# Substitutions in a minibinder against the thioesterase YbgC

The target was YbgC, a bacterial acyl-CoA thioesterase.

Target sequence: MRGMADFDTCWSIRVYYEDTDAGGVVFYANYLKFFERARTEWLRSLGIEQLELARHTGMIFIVRATALDYLAPARLDDHLTVKSRIERIGGASVDFHQEAWRDAPDGSSELLVRGSIKIGCVGADTLRPGKIPMNVRLAMQSAAKVATAAAGEPARPAAA

Starting minibinder, 63 residues: MRIYRSGLSEEEAERLVREAAEEFNIDDYIPDEVDVELEGNILTILLRRKSGSPVMIEKVLYQ

Predicted starting complex, target first:
């Protein structure tokens, strides 16, 4: 029984020396790389590959904005689980919520970083916003049942 | 507020920070302890919050 109905996918990371700074902790910008890899692999599992998307539709996904809340550090050799969900799918945008959790040997885990990532769909040549191709939209909507599980409920208010 | 490598006036920087924080529904940051940088069209903001943990915002500005 999975009690993680709040997330669409998980992706595992081992923290390597190259991920850390001189202070022995993961350099803050590397969480963006961890989150990006998690999103890329999840989209690939749905049949969505960036180069093929661009070739067939002329559209690409880009990161338009991120906000990362750094709660606790990760260190060399930590095992992390990146948990990802789609928060919202707009006409030309996709908002992700992603978290990095440290997995302890005793089976417990600790939230280290919480992120909001806003993705834009843009023309590959123009970098101007364009509609998400329908087949891609449907694939994401089907896979993101947790994000759409609020059907029949109003959108939740902002964290205020 | 500390403004880095941007040519932003304090008024422009305050507006950009406010708009970015609102976009992510962050309303508990300390205005005097914000770091902001605009390099090209990439806006980078470090918010320090009364509740503790810092938030880093990175946003691409489009015309």
């Amino acid at each position: 029984m999975r009690g993680m109905a709040d997330f669409d996918t998980c992706w595992s990371i081992r923290v390597y020396y190259e991920d850390t700074d001189a202070g022995g902790v993961v350099f803050y910008a590397n969480y963006l790389k961890f989150f990006e890899r998690a999103r890329t692999e999840w989209l690939r599992s749905l049949g969505i590959e960036q180069l093929e998307l661009a070739r067939h539709t002329g559209m690409i996904f880009i990161v338009r904005a991120t906000a990362l809340d750094y709660l606790a550090p990760a260190r060399l050799d930590d095992h992390l689980t990146v948990k990802s969900r789609i928060e919202r799918i707009g006409g030309a945008s996709v908002d992700f919520h992603q978290e990095a959790w440290r997995d302890a040997p005793d089976g417990s885990s600790e939230l280290l970083v919480r992120g909001s990532i806003k993705i834009g769909c843009v023309g590959a040549d123009t970098l101007r916003p364009g509609k998400i191709p329908m087949n891609v939209r449907l694939a994401m909507q089907s896979a993101a049942k947790v994000a759409t599980a609020a059907a029949g409920e109003p959108a939740r208010p902002a964290a205020a | 507020m500390r403004i880095y490598r941007s040519g932003l006036s304090e008024e422009e920087a305050e507006r950009l920070v406010r708009e970015a924080a609102e976009e992510f529904n962050i309303d508990d940051y300390i205005p005097d302890e914000v770091d902001v940088e605009l390099e090209g069209n990439i806006l980078t903001i470090l918010l320090r919050r009364k509740s503790g943990s810092p938030v880093m915002i990175e946003k691409v500005l489009y015309q």

The site centred on a target strand running from Ile62 to Tyr70, with Ser116 and Lys118 on another strand and Tyr28 and Leu32 in a nearby helix. The binder's fourth strand paired with it through backbone hydrogen bonds, while its first helix and third strand added side-chain contacts.

All structures and effects came from a prediction model, with nothing measured at the bench. Each step altered the template, meaning the best binder so far, and was compared with it.

## Step 1: p.Pro54Met

Binder Pro54, in the fourth strand, formed a backbone hydrogen bond with target Tyr70. Incorporating p.Pro54Met was predicted to boost affinity, and this variant became the template. Met54 kept the bond, while binder Arg49 gained packing against target Asp69 and binder Ser53 lost touch with target Leu71. Removing proline's constrained ring may have eased strand pairing.

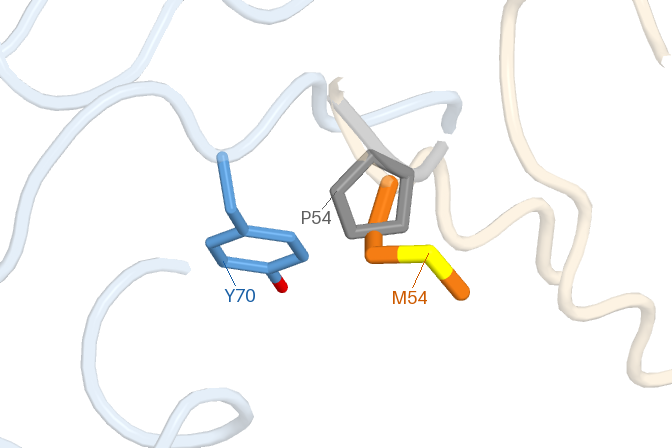
Binder p.Pro54Met beside target Tyr70, with the old side chain gray, the new one orange and target residues blue. These views use one predicted model apiece and draw its polar contacts as dashes; the text follows the consensus of the predictions, so the two can differ.

## Step 2: p.Glu23Trp

Glu23, in the binder's first helix, formed a salt bridge with target Arg64 and rested against target Lys118. From what the model said, p.Glu23Trp likely had little effect on binding, so the template stayed. Tryptophan lay against target Arg64, Ala65 and Lys118, its broad ring perhaps compensating for the lost charge pair.

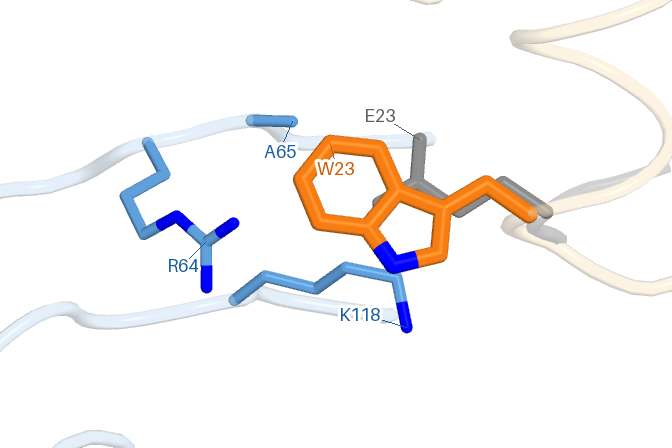
Binder p.Glu23Trp with target Arg64, Ala65 and Lys118.

## Step 3: p.Lys59Glu

Lys59, in the binder's fourth strand, leaned on target Ala65. Relative to the template, p.Lys59Glu was predicted to bind far worse and was dropped. The model could not place the binder reliably. The single original contact did not explain so large an effect, although charge reversal may have mattered.

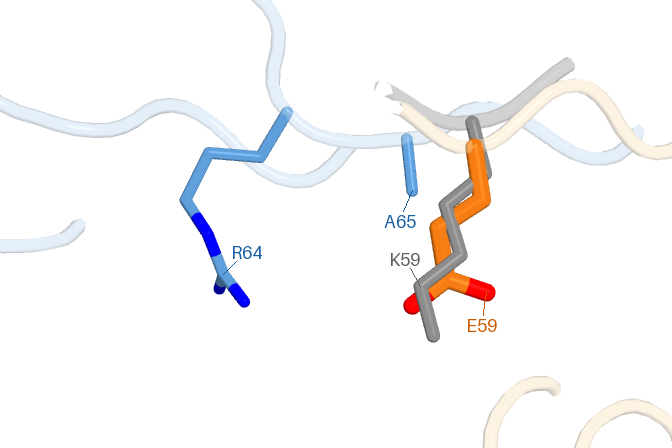
Binder p.Lys59Glu near target Arg64 and Ala65.

## Step 4: p.Glu23Gly

This step returned to binder Glu23, the partner of target Arg64 and Lys118. Incorporating p.Glu23Gly sharply reduced predicted affinity, and it was discarded. No dependable complex emerged. Glycine offers neither charge nor packing surface, and it may also have loosened the helix.

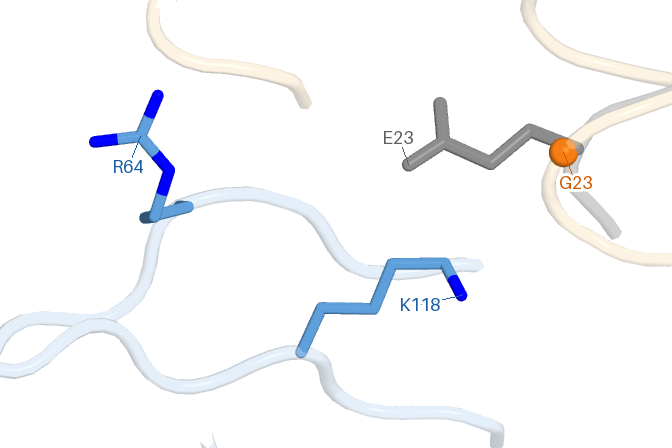
Binder p.Glu23Gly near target Arg64 and Lys118.

## Step 5: p.Arg49Asn + p.Tyr62Thr

Binder Arg49, in the third strand, packed and formed a salt bridge with target Asp69, while binder Tyr62, in a loop, grazed target Arg128 and Pro129. According to the model, the pair likely diminished binding greatly, and it was set aside. Neither new residue held a steady target contact, and binder Ser53 lost its hydrogen bond to Asp69, though binder Met54 and Met56 gained packing. Losing the grip on Asp69 was a plausible cause, but the two substitutions were not separated.

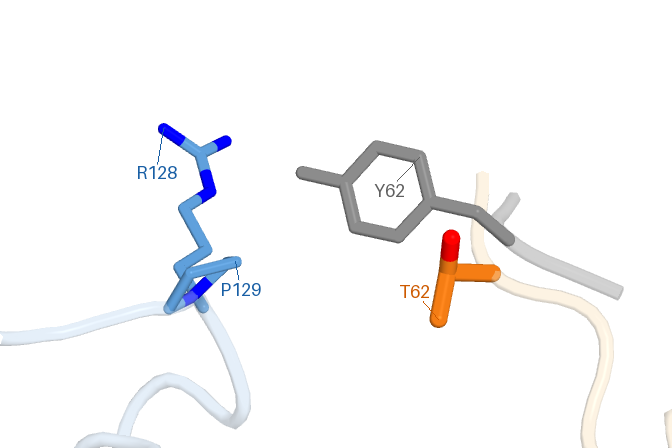
Binder p.Tyr62Thr near target Arg128 and Pro129.

## Step 6: p.Val55Arg

Val55, in the binder's fourth strand, sat against target Asp69. Compared with the template, p.Val55Arg was expected to bind much worse and was not kept. Arg55 formed a salt bridge with Asp69, but binder Arg49 lost its own, and binder Glu23 lost its bridge to target Arg64. The new arginine seemed to compete for an acid that already had a partner.

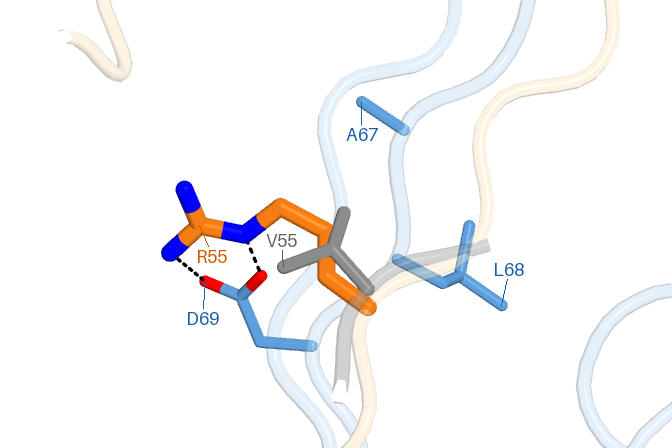
Binder p.Val55Arg with target Ala67, Leu68 and Asp69.

## Step 7: p.Ile57Thr

Ile57, further along that binder strand, covered target Ala67. Incorporating p.Ile57Thr lowered predicted affinity, leaving the template unchanged. Threonine still touched Ala67, but its smaller, more polar side chain probably buried the methyl group less well.

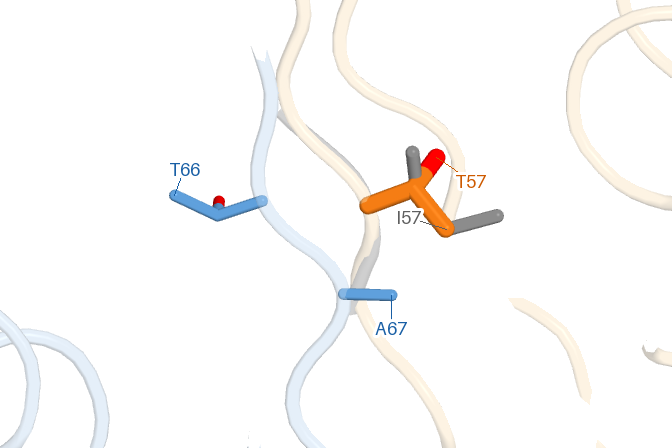
Binder p.Ile57Thr with target Thr66 and Ala67.

## Step 8: p.Glu23Asp

Binder Glu23 reached both Arg64 and Lys118 on the target. From what the model said, p.Glu23Asp likely weakened binding severely, and it was rejected. Aspartate only brushed Lys118 and missed Arg64, while binder Arg49 and Ser53 let go of target Asp69. Since tryptophan had been tolerated and glycine had not, reach appeared more important here than charge.

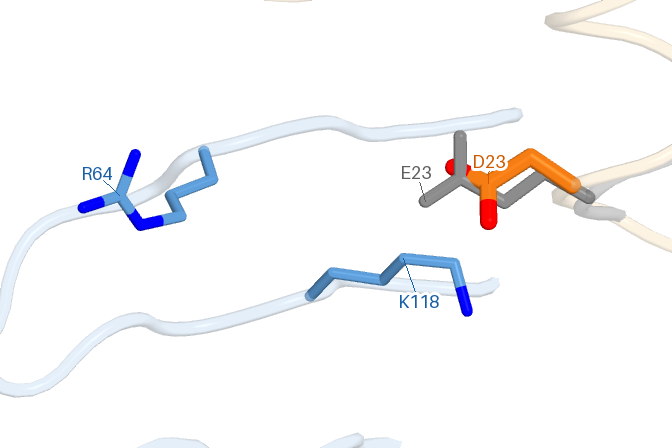
Binder p.Glu23Asp near target Arg64 and Lys118.

## Step 9: p.Phe24Leu + p.Ile57Ala

Phe24, in the binder's first helix, nestled against target Ala65, Thr66, Ala67, Ser116 and Lys118, and binder Ile57 shared Ala67. Relative to the template, the pair was predicted to bind far worse and was dropped. The binder's placement became uncertain. Shrinking both side chains probably left this patch underfilled, though their separate contributions were unknown.

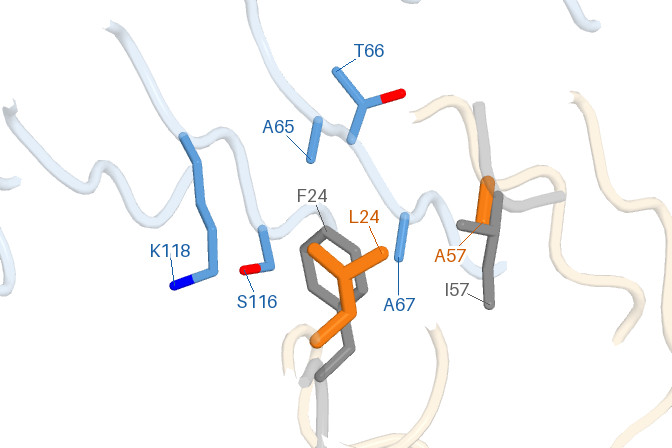
Binder p.Phe24Leu + p.Ile57Ala with target Ala65, Thr66, Ala67, Ser116 and Lys118.

## Step 10: p.Glu10Arg + p.Tyr62Pro

Binder Glu10, in the first helix, had no lasting target contact, and binder Tyr62 skimmed target Arg128 and Pro129. Incorporating both substitutions left predicted affinity about the same, and neither was kept. Arg10 and Pro62 made no consistent target contact, suggesting that both positions were peripheral.

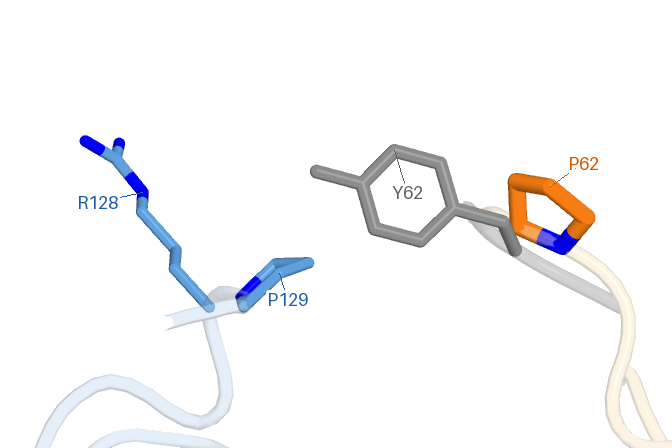
Binder p.Tyr62Pro near target Arg128 and Pro129.

## Step 11: p.Glu10Arg + p.Val60Leu

Binder Glu10 lay outside the interface, whereas Val60, in the fourth strand, made a backbone hydrogen bond with target Arg64. According to the model, the pair likely enhanced binding, and both substitutions entered the template. Leu60 kept the bond and added packing against Arg64, while Arg10 still made no steady contact. Leucine's longer reach was a possible explanation, but neither substitution was tried alone.

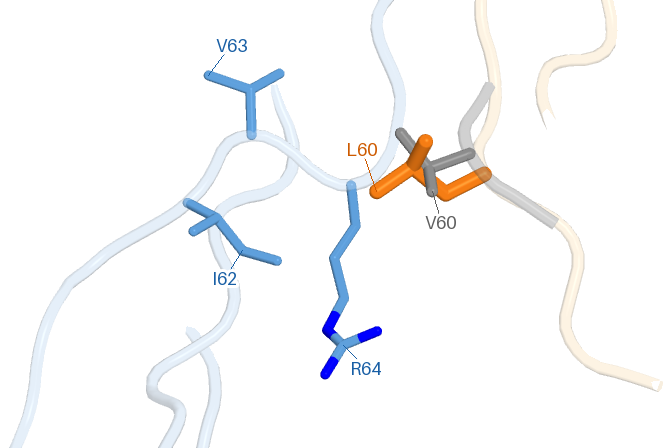
Binder p.Val60Leu with target Ile62, Val63 and Arg64.

## Step 12: p.Arg49Lys + p.Met56Ile

Binder Arg49 formed a salt bridge with target Asp69. Binder Met56, in the fourth strand, touched target Tyr70 and made a backbone bond with target Leu68. Against the template, the pair was expected to bind about equally well and was not adopted. Lysine kept the bridge, and isoleucine kept methionine's contacts and touched target Tyr28, though binder Leu60 lost its packing on target Arg64. Preserving charge at one position and hydrophobicity at the other apparently sufficed.

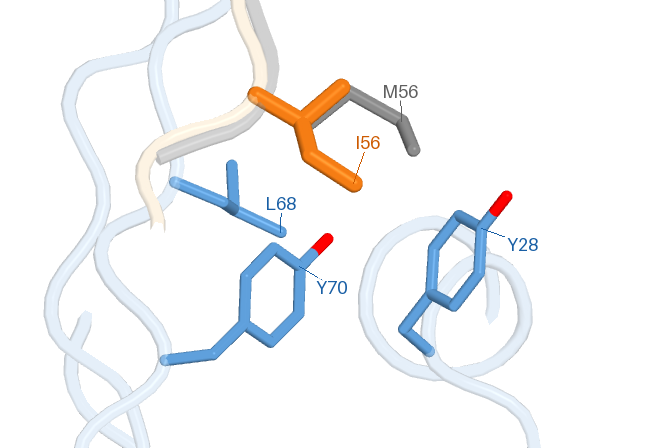
Binder p.Met56Ile with target Tyr28, Leu68 and Tyr70.

## Step 13: p.Ile57Thr

In the updated template, binder Ile57 still covered target Ala67. Incorporating p.Ile57Thr was again predicted to reduce affinity, so isoleucine stayed. Threonine retained the contact, while binder Leu60 lost its packing on target Arg64. The repeat supported a preference for a larger nonpolar side chain here.

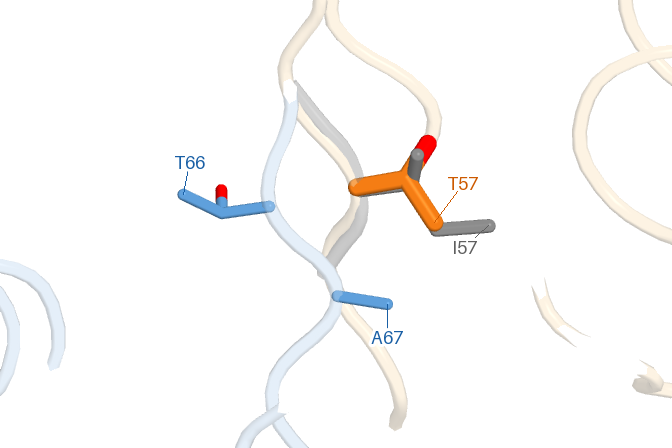
Binder p.Ile57Thr in the updated template, with target Thr66 and Ala67.

## Step 14: p.Arg49Leu

Binder Arg49, the salt-bridge partner of target Asp69, was now changed alone. From what the model said, p.Arg49Leu likely diminished binding, and it was discarded. Leucine scarcely reached Asp69, and binder Leu60 again lost its packing. Alongside the lysine and asparagine variants, this suggested that the position needed a long, positive side chain.

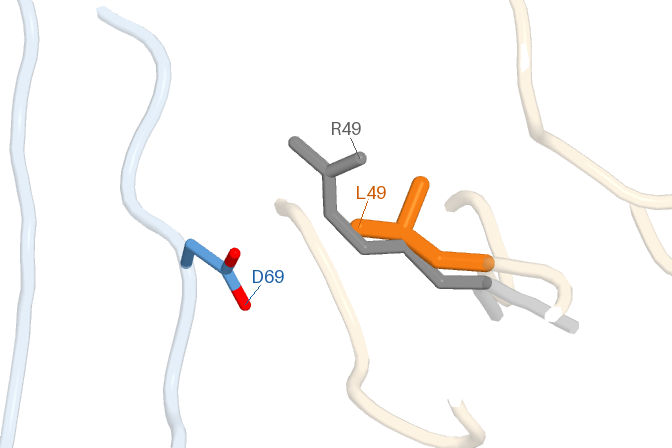
Binder p.Arg49Leu near target Asp69.

## Step 15: p.Phe24Leu + p.Glu58Asp

Binder Phe24 filled the target patch from Ala65 to Ala67, Ser116 and Lys118, while Glu58, in the fourth strand, made a backbone bond with target Thr66. Relative to the template, the pair was predicted to bind much worse and was set aside. Asp58 kept the bond, and Leu24 retained the patch except for Ser116. The loss of aromatic bulk and aspartate's poor fit in strands could each have contributed.

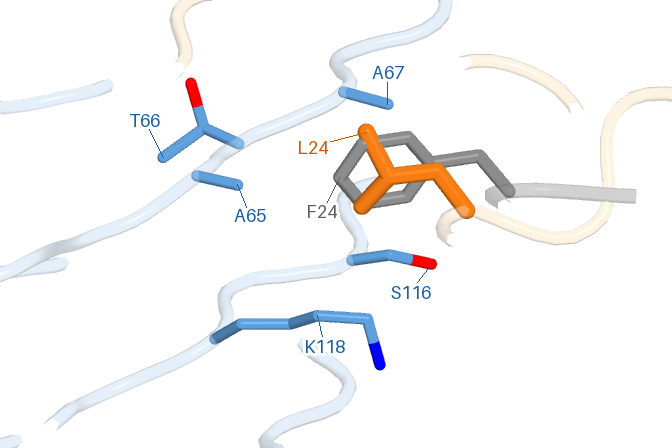
Binder p.Phe24Leu with target Ala65, Thr66, Ala67, Ser116 and Lys118.

## Step 16: p.Glu58Leu

Binder Glu58 met the target through its backbone bond with Thr66. Incorporating p.Glu58Leu raised predicted affinity, and the variant became the template. Leu58 kept that bond without adding contacts of its own, but binder Leu46 now touched target Tyr28, and binder Met54 touched target Tyr28 and Tyr70. Removing a charge from this face of the sheet may have let it settle closer.

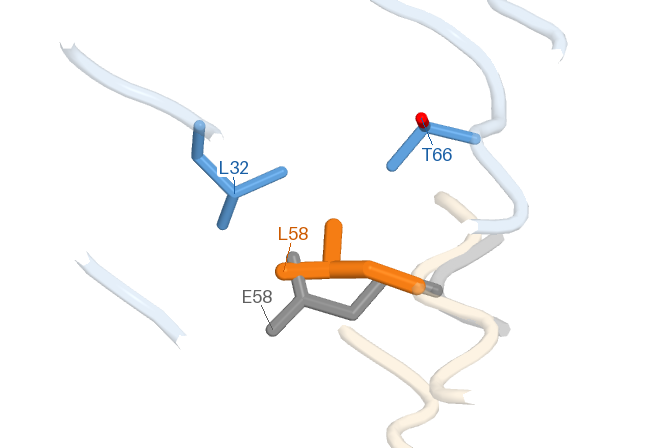
Binder p.Glu58Leu near target Leu32 and Thr66.

## Step 17: p.Met54Val + p.Met56Phe

Both binder methionines lay against target Tyr28 and Tyr70, with Met56 also reaching target Leu32 and Leu68. Their backbones bonded to Tyr70 and Leu68, respectively. In the model, the pair likely weakened binding greatly, and it was rejected. The strand slipped by one residue, handing those bonds to binder Val55 and Ile57, and binder Arg49 and Ser53 lost their bonds to target Asp69. The stiffer side chains together may have fitted poorly in the original register.

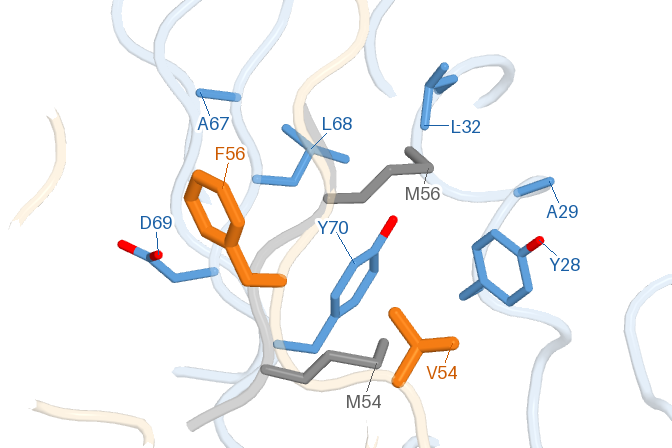
Binder p.Met54Val + p.Met56Phe with target Tyr28, Ala29, Leu32 and Ala67 through Tyr70.

## Step 18: p.Phe24Lys

Binder Phe24 lay across target Ala65, Thr66, Ala67, Ser116 and Lys118. Compared with the template, p.Phe24Lys was expected to bind far worse and was dropped. The model found no convincing arrangement. Lysine removed the flat ring and probably brought an unfavorable positive charge close to Lys118.

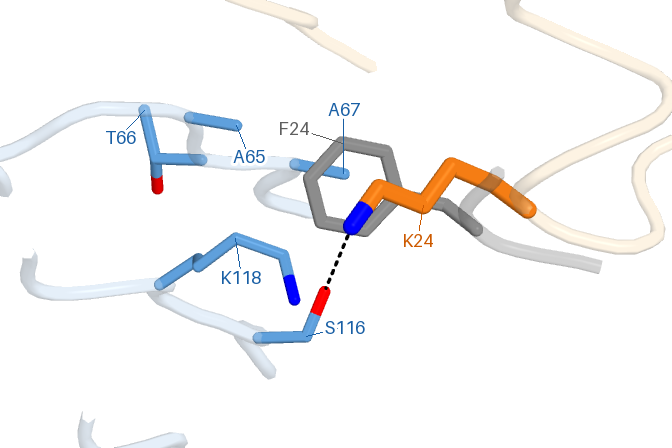
Binder p.Phe24Lys with target Ala65, Thr66, Ala67, Ser116 and Lys118.

## Step 19: p.Leu46Ala + p.Met56Phe

Binder Leu46, in the third strand, touched target Tyr28, and binder Met56 reached target Tyr28, Leu32, Leu68 and Tyr70. Incorporating the pair reduced predicted affinity, so the template stood. Ala46 lost its contact. Phe56 kept the backbone bond to Leu68 but packed only against Tyr28 and Leu32. Thinner hydrophobic coverage was a likely cause, though it could not be assigned to either substitution.

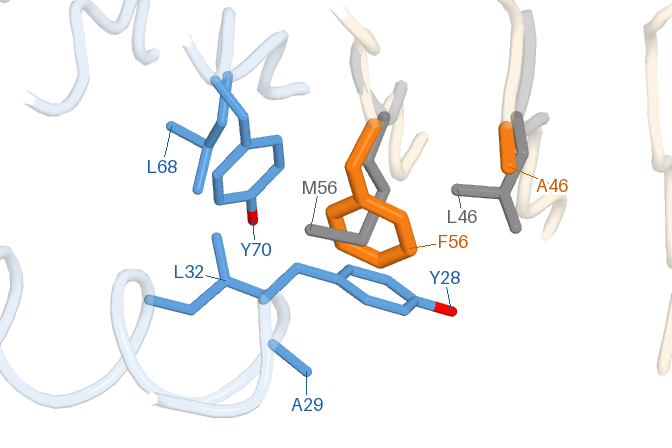
Binder p.Leu46Ala + p.Met56Phe with target Tyr28, Ala29, Leu32, Leu68 and Tyr70.

## The resulting design

The best design came from step 16 and carried p.Glu10Arg + p.Pro54Met + p.Glu58Leu + p.Val60Leu. It was predicted to bind far better than the starting minibinder, with a confidently modelled interface.

Final sequence: MRIYRSGLSREEAERLVREAAEEFNIDDYIPDEVDVELEGNILTILLRRKSGSMVMILKLLYQ

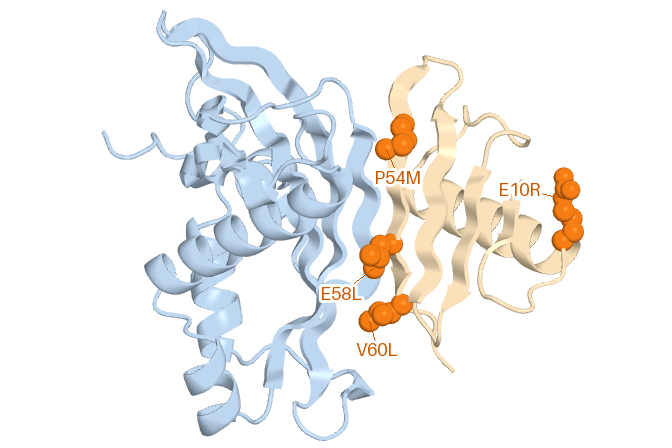
The final complex, with the target pale blue, the binder pale orange and side chains that differ from the start as orange spheres.

## What the predictions favored

The predictions favored a binder strand held in register, with positions 54, 56, 58 and 60 making backbone bonds to target Tyr70, Leu68, Thr66 and Arg64. Nonpolar side chains suited these positions: methionine at 54, methionine or possibly isoleucine at 56, and leucine at 58 and probably 60. Binder Leu46 joined the methionines around target Tyr28.

On the strand's other face, the model preferred binder Phe24 and Ile57 over the target's alanine patch, a long side chain at binder position 23, and a single long cation at 49 for target Asp69. Binder positions 10 and 62 appeared peripheral.

The changes to avoid in the binder were short residues at 23, lysine at 24, a neutral residue at 49, a competing arginine at 55, threonine at 57 and glutamate at 59. Leucine at 24 and phenylalanine at 56 also looked unfavorable, although each was tried only in combination.